The target was a ferric uptake regulator-like protein from Bdellovibrio.

Target sequence: MTKCSHDRKNIDIDSLNERVRKAGMKLTQQRSQLLKILLHHPEPISADEIFKKIDDKSDGMDLVTIYRILKKFEEGGLVSRLEFGDGVARFELTLESGHHHHHVICRHCQRVEPLHICDLDQHIKMVEAMGYKQVAHRLDFFGVCSRCQ

Starting sequence of the 67-residue minibinder: QPSERELEMRLLRGKIALFERLDALMRAPRGGGPVPDADDEEFDEAVRASYEREAEEARARLAELRQ

Co-folded model of the target and the binder:
Amino acid sequence: MTKCSHDRKNIDIDSLNERVRKAGMKLTQQRSQLLKILLHHPEPISADEIFKKIDDKSDGMDLVTIYRILKKFEEGGLVSRLEFGDGVARFELTLESGHHHHHVICRHCQRVEPLHICDLDQHIKMVEAMGYKQVAHRLDFFGVCSRCQ
Amino acid sequence: QPSERELEMRLLRGKIALFERLDALMRAPRGGGPVPDADDEEFDEAVRASYEREAEEARARLAELRQ
Repeated sequence: MTKCSHDRKNIDIDSLNERVRKAGMKLTQQRSQLLKILLHHPEPISADEIFKKIDDKSDGMDLVTIYRILKKFEEGGLVSRLEFGDGVARFELTLESGHHHHHVICRHCQRVEPLHICDLDQHIKMVEAMGYKQVAHRLDFFGVCSRCQ
Repeated sequence: QPSERELEMRLLRGKIALFERLDALMRAPRGGGPVPDADDEEFDEAVRASYEREAEEARARLAELRQ
């Protein structure tokens, strides 16, 4: 697969903290903890999984608090909520400029893998030639993984 | 196509399940730990209402798909 310039390797905690401030939000310890978990988790992650990864549960970060922060981040454009058909909502950091990661999802076991597609430039150029500006796209695939065959 | 409709219905059920999970958590007694960030407390009702609205929209769409 070709390397994509939209890869998450260019995201760090300082840039995320600045995005929180630009969205008009205070950068609390709880919000910073949640951002660090999202930054270091390469796949979309559920609120329950976030809760399991919290190192200091005495900080009052229960599941309700996690959902509250995730909703605020979603409204501020920092987090995308993804639903892959297994009844579990998952969350990931939104790329700069509103671009999304692409995914392939197993319809049987709900395994999610990132999909790096960088060869859509011709299709984007076609849409721009139609007169559209600020073009964005998202492409998710649903199939049956090798383990479920 | 049946497989596309089944996928959409599963995604819609996921939105409903998310709200039901949050609603149940908000009704459960707190364990006595530190309160969440006080600046976020005013969002409890707004957060719940936002998820509830999404769940109601999902239920309406499910009803359409089942006809």

All structures and changes in binding described here were predicted computationally, not measured in the laboratory.

In the first trial, E42L, in a binder loop, left predicted binding about the same. It exchanged a negative charge for a hydrophobic side chain, but neither version could be placed on the target with confidence, so no contacts could be compared. The starting sequence remained the working design.

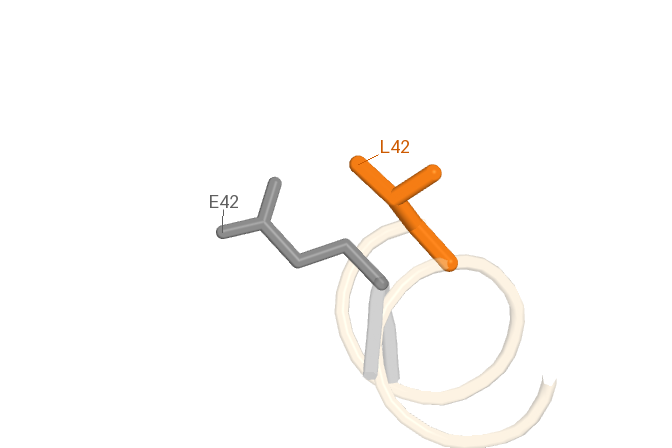
The binder's E42L substitution, with no target residue near enough to draw; close-ups show the old side chain in gray, the new one in orange and target residues in blue. Throughout, dashed lines are the polar contacts of just the one model drawn; the discussion ignores those that don't recur across predictions.

The second trial, E54Q in the binder's second helix, gave a poorer predicted binder. Glutamine preserved the size of glutamate while removing its charge. That charge may have been useful, although both poses were too uncertain to identify a partner for it.

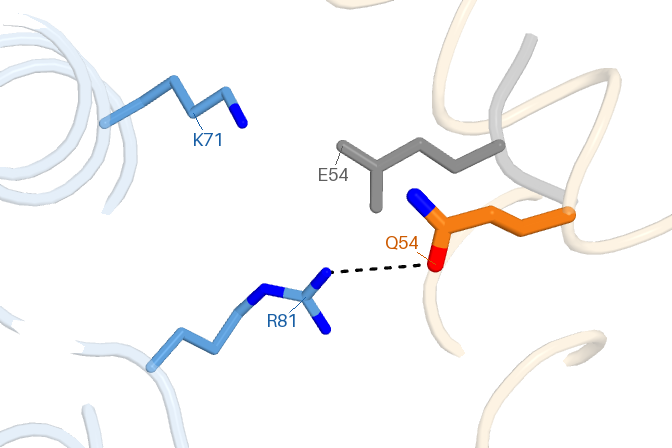
E54Q with target residues K71 and R81.

Y51F, in the same helix, made no appreciable difference to predicted binding and was not retained. The ring lost only its hydroxyl group, and the binder's position remained unresolved.

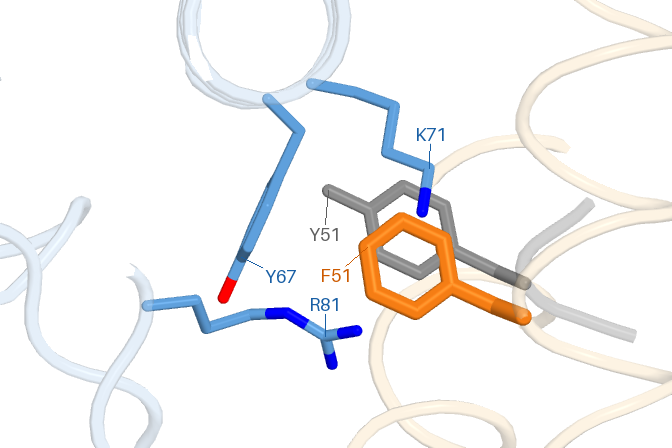
Y51F beside the target's Y67, K71 and R81.

The fourth trial returned to binder position 54 with E54P, which was predicted to bind about as well as the working design. Proline also removed the charge, so charge alone could not account for the glutamine result. No dependable pose explained the difference, and glutamate stayed.

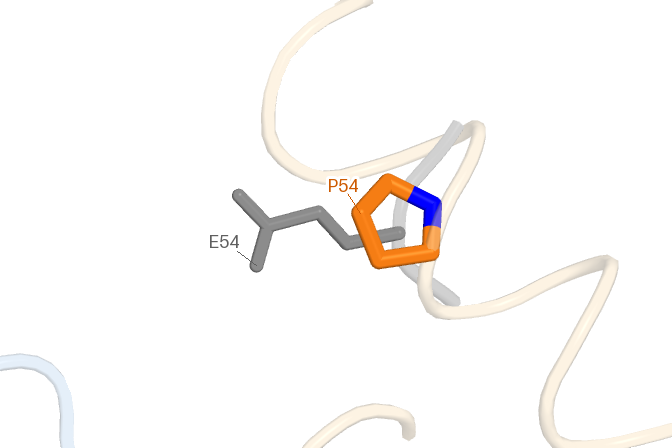
E54P, with the old binder laid onto the new pose and no target residue close enough to show.

With R21P, in the first helix, the binder was predicted to bind more weakly. Proline removed a long, positively charged side chain and tends to disrupt helices, but the uncertain structures could not separate these effects.

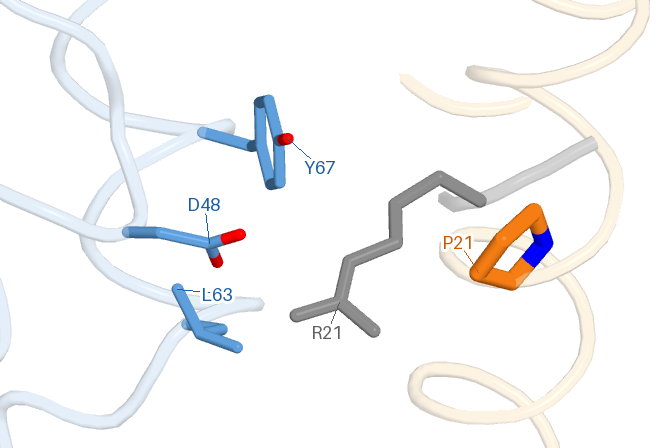
R21P with target residues D48, L63 and Y67.

R21M, at the same site, also produced a poorer predicted binder. Because methionine suits a helix, the two results together suggested that arginine itself mattered, though there was still no reliable pose to confirm this.

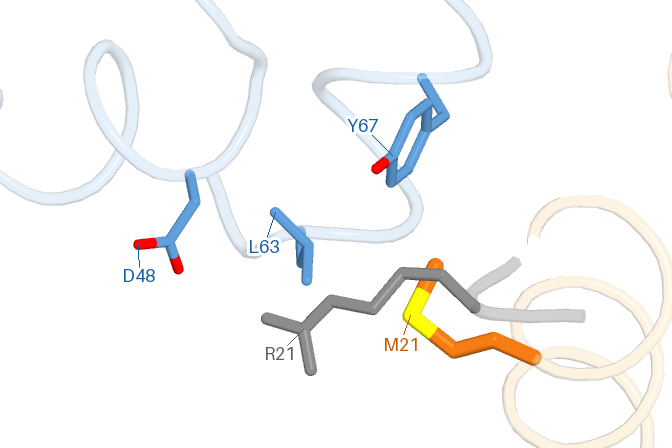
R21M alongside D48, L63 and Y67 of the target.

In the seventh trial, the loop substitution D39Q left predicted binding essentially unchanged. The original aspartate had no assignable contacts, and the neutral glutamine made no consistent contact with the target. It was not carried forward.

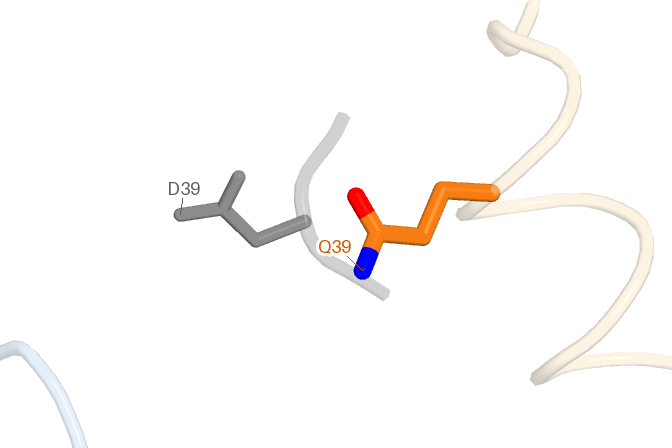
D39Q, with the old binder superimposed on the new pose and no target residue within drawing range.

L25Q, in the first helix, weakened predicted binding. A polar amide in place of leucine may have spoiled a hydrophobic surface, but this was a chemical inference, since neither complex was well defined.

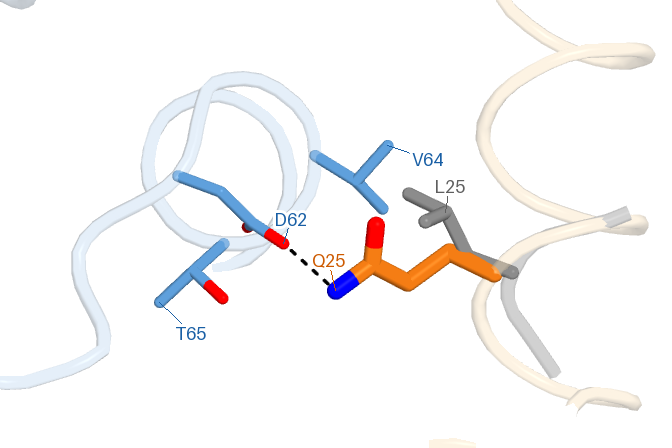
L25Q with target residues D62, V64 and T65, the old binder laid onto the new pose.

The ninth trial, S50Y in the second helix, yielded a poorer predicted binder. Tyrosine is much bulkier than serine, but no trustworthy contacts showed whether crowding was responsible. The working design was still the starting sequence.

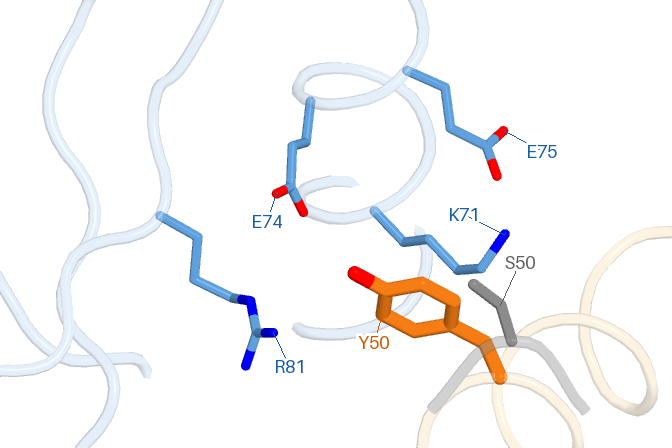
S50Y with the target's K71, E74, E75 and R81.

F43T, in the loop just before the second helix, gave a far better predicted binder and became the working design. The binder now had a defined pose, in which T43 only grazed the target's R68. So slight a contact did not explain so large a gain. Replacing the bulky aromatic ring with a small polar side chain may instead have let the loop and helix settle against the target.

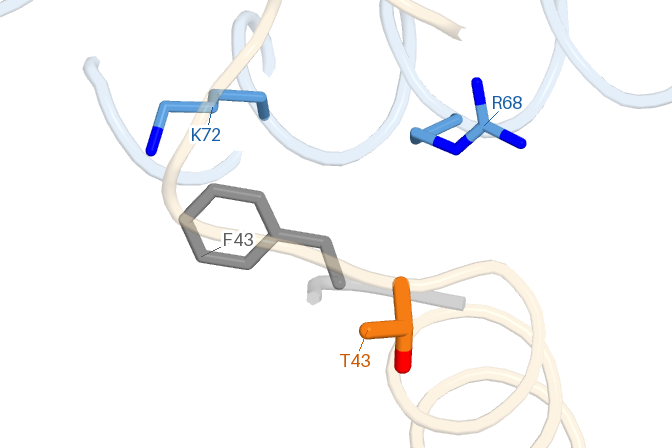
F43T with target residues R68 and K72.

On this background, P2Y, near the binder's amino terminus, was predicted to bind about equally well. Proline had only brushed the target's R107, whereas tyrosine lay against both R107 and F142. The added packing brought no evident benefit, and proline was kept.

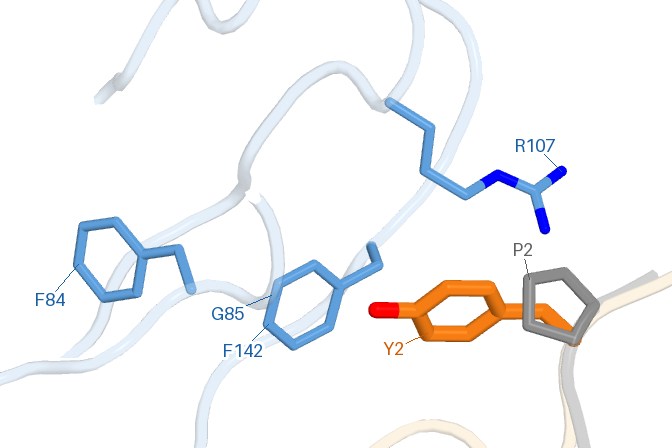
P2Y with F84, G85, R107 and F142 of the target.

In the twelfth trial, D44P, at the start of the second helix, made a poorer predicted binder. Aspartate had formed a salt bridge with the target's R68, while proline had no lasting contact. Packing was also lost elsewhere, between binder M26 and R30 and target V64, and between binder P34 and target G60. These wider losses suggested that proline's constrained backbone had shifted the neighboring structure, so the missing salt bridge was not necessarily the cause.

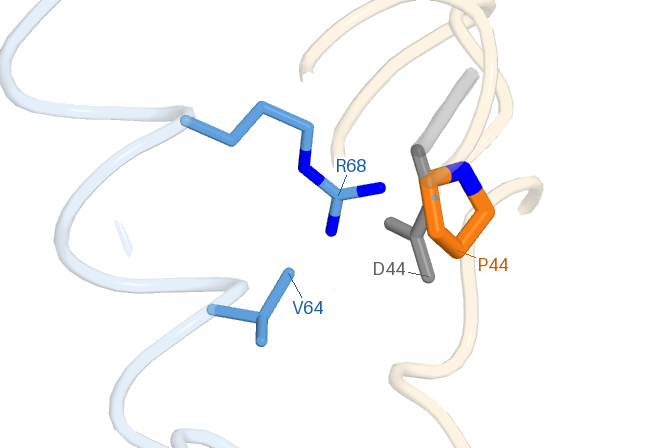
D44P with target residues V64 and R68.

A17T, in the first helix, had little effect on predicted binding and was set aside. Alanine and threonine alike made only glancing contact with the target's G87, so the added bulk and hydroxyl found no new partner.

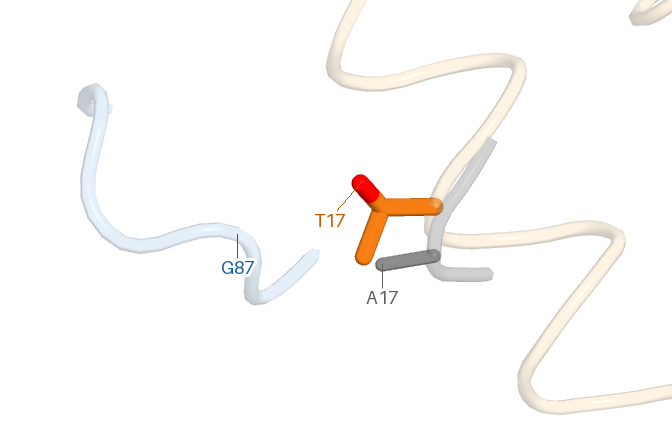
A17T beside the target's G87.

R10N, earlier in that helix, was likewise an equivalent predicted binder and was not adopted. Both side chains rested against the target's G85, a contact that apparently required neither the length nor the charge of arginine.

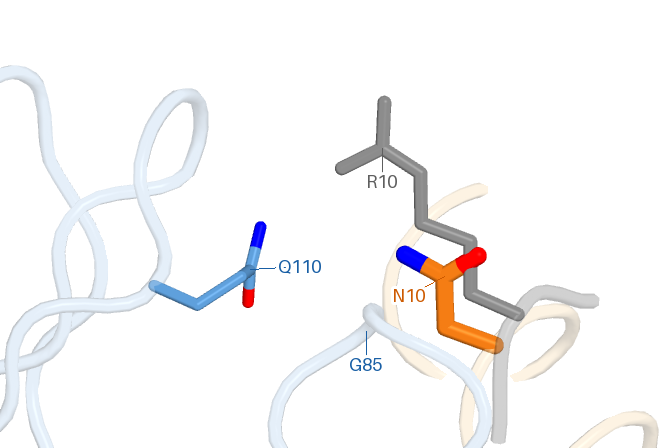
R10N with target residues G85 and Q110.

The fifteenth trial repeated R21M, now in the presence of F43T, and the variant was again predicted to bind more weakly. Arginine had formed a salt bridge with the target's D48, whereas methionine merely skimmed the target's Y67. An uncharged side chain probably could not replace arginine's polar interactions, a reading consistent with both earlier trials at this position.

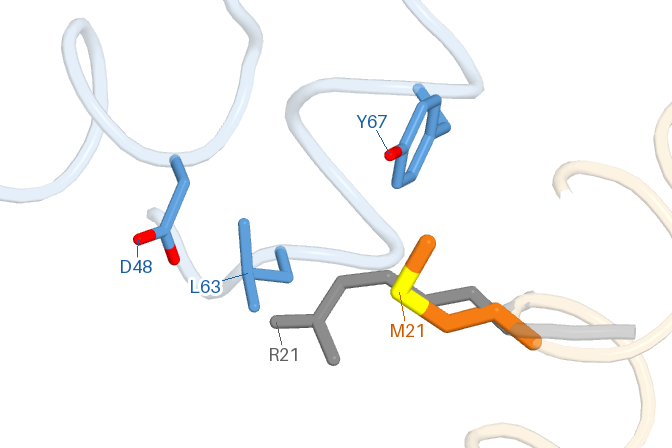
R21M with the target's D48, L63 and Y67.

The loop substitutions D40E and E42L, made together, gave a better predicted binder, and both entered the working design. Binder position 40 had no persistent target contact before or after. At position 42, glutamate had sat near the like-charged E75 of the target, whereas leucine packed against the target's K71 and K72, whose long side chains offer hydrocarbon surface. Elsewhere, binder L11 gained packing with target F142, binder L22 lost its contact with target V64, and binder Y51 lost a hydrogen bond to the backbone of target Y67.

Trading repulsion for packing was a plausible explanation, but neither substitution could be credited alone. E42L had been neutral in the starting sequence and was not tested singly after F43T.

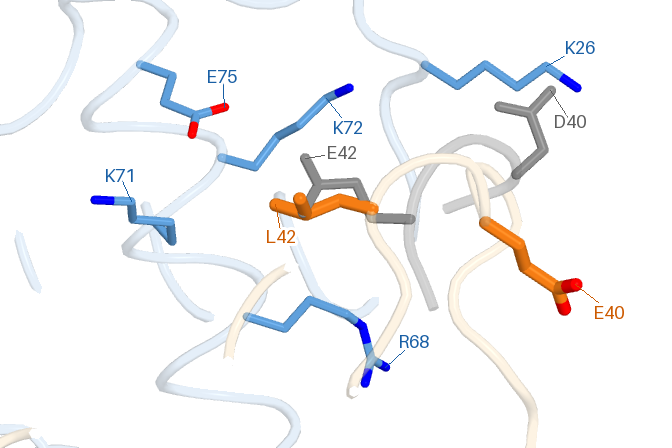
D40E and E42L with target residues K26, R68, K71, K72 and E75.

The seventeenth trial combined R21V and S50V, one in each helix, and produced a far poorer predicted binder. In the working design, R21 formed its salt bridge with target D48, and S50 formed a hydrogen bond with target K71. Valine side chains can do neither, and the variant could no longer be placed reliably. The share of each substitution in the loss remained unknown.

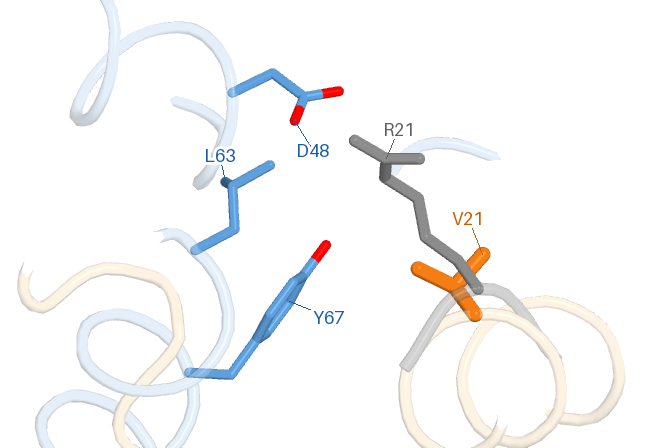
R21V with target residues D48, L63 and Y67, the variant laid onto the earlier design's pose.

A variant carrying R21K and Y51Q was predicted to bind far more weakly. Beforehand, binder R21 had paired with target D48, and binder Y51 had lain against target Y67, K71 and R81; afterward, the pose was uncertain. Lysine kept the charge but not arginine's reach or hydrogen-bonding geometry, while glutamine gave up a broad aromatic surface. Either change, or both, could have been responsible.

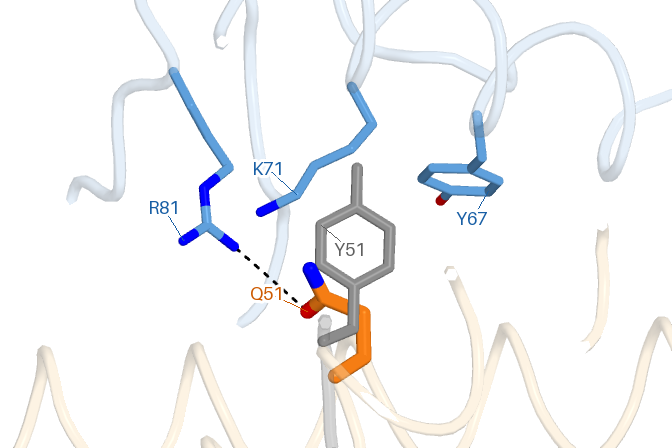
Y51Q with the target's Y67, K71 and R81.

In the nineteenth trial, the D44A variant was predicted to bind more tightly and became the working design. The salt bridge to target R68 gave way to light contact with target V64 and R68. In the binder's first helix, K15 gained a salt bridge with target E83 while approaching the like-charged R81, and L18 shifted its packing from target Y67 to E83. Binder R10 lost a hydrogen bond to the backbone of target R107, and binder L11 lost contact with target E83.

The gain therefore seemed to reflect a broader resettling of the interface. Alanine and proline both removed the salt bridge, with opposite outcomes, which suggested that backbone behavior mattered more here than charge.

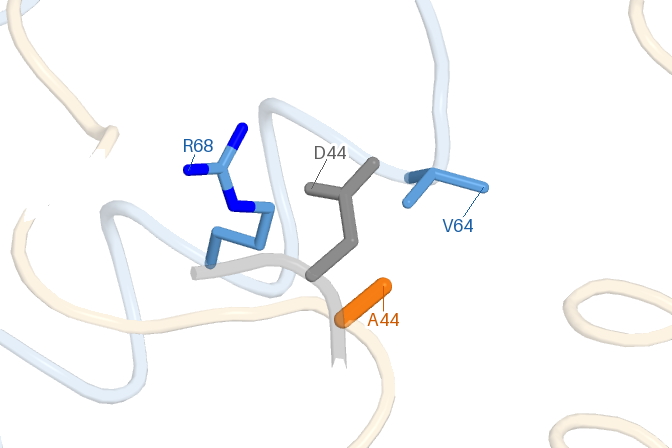
D44A with target residues V64 and R68.

The best design overall carried D40E, E42L, F43T and D44A. It was a far better predicted binder than the starting sequence and had a confidently modelled interface.

Final sequence: QPSERELEMRLLRGKIALFERLDALMRAPRGGGPVPDADEELTAEAVRASYEREAEEARARLAELRQ

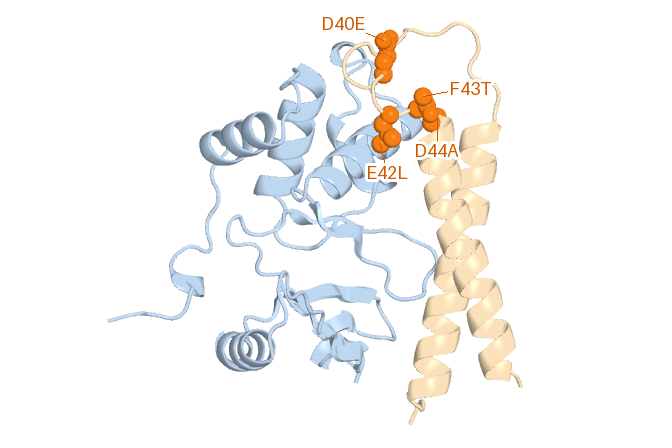
The whole final complex, with the target in pale blue, the binder in pale orange and side chains that differ from the start as orange spheres.

Taken together, the predictions favored a first helix presenting hydrophobic side chains to the target. Binder L7 and L11 met target F142 and F84, respectively; binder L18 lay against target E83, G87 and A89; and binder L22, L25 and M26 covered the target patch formed by L63, V64 and Y67. Arginine was preferred at binder position 21, where every variant replacing it fared worse. It paired with target D48 in earlier designs and hydrogen-bonded to the backbone of target D86 and G87 in the final one.

Around the target's Y67, R68, K71 and R81, the favored binder offered nonpolar L42 and V47, a small hydrogen-bonding S50 and an aromatic Y51. Salt bridges joined binder K15, R30 and E54 to target E83, D62 and R81, respectively, although their individual value was not established. The clearest preferences were for threonine over phenylalanine at binder position 43 and for alanine at 44, despite their scant contact with the target. The predictions argued against proline at binder position 44, glutamine at 25 or 54, a bulky ring at 50 and, more tentatively, a negative charge at 42 beside the target's E75.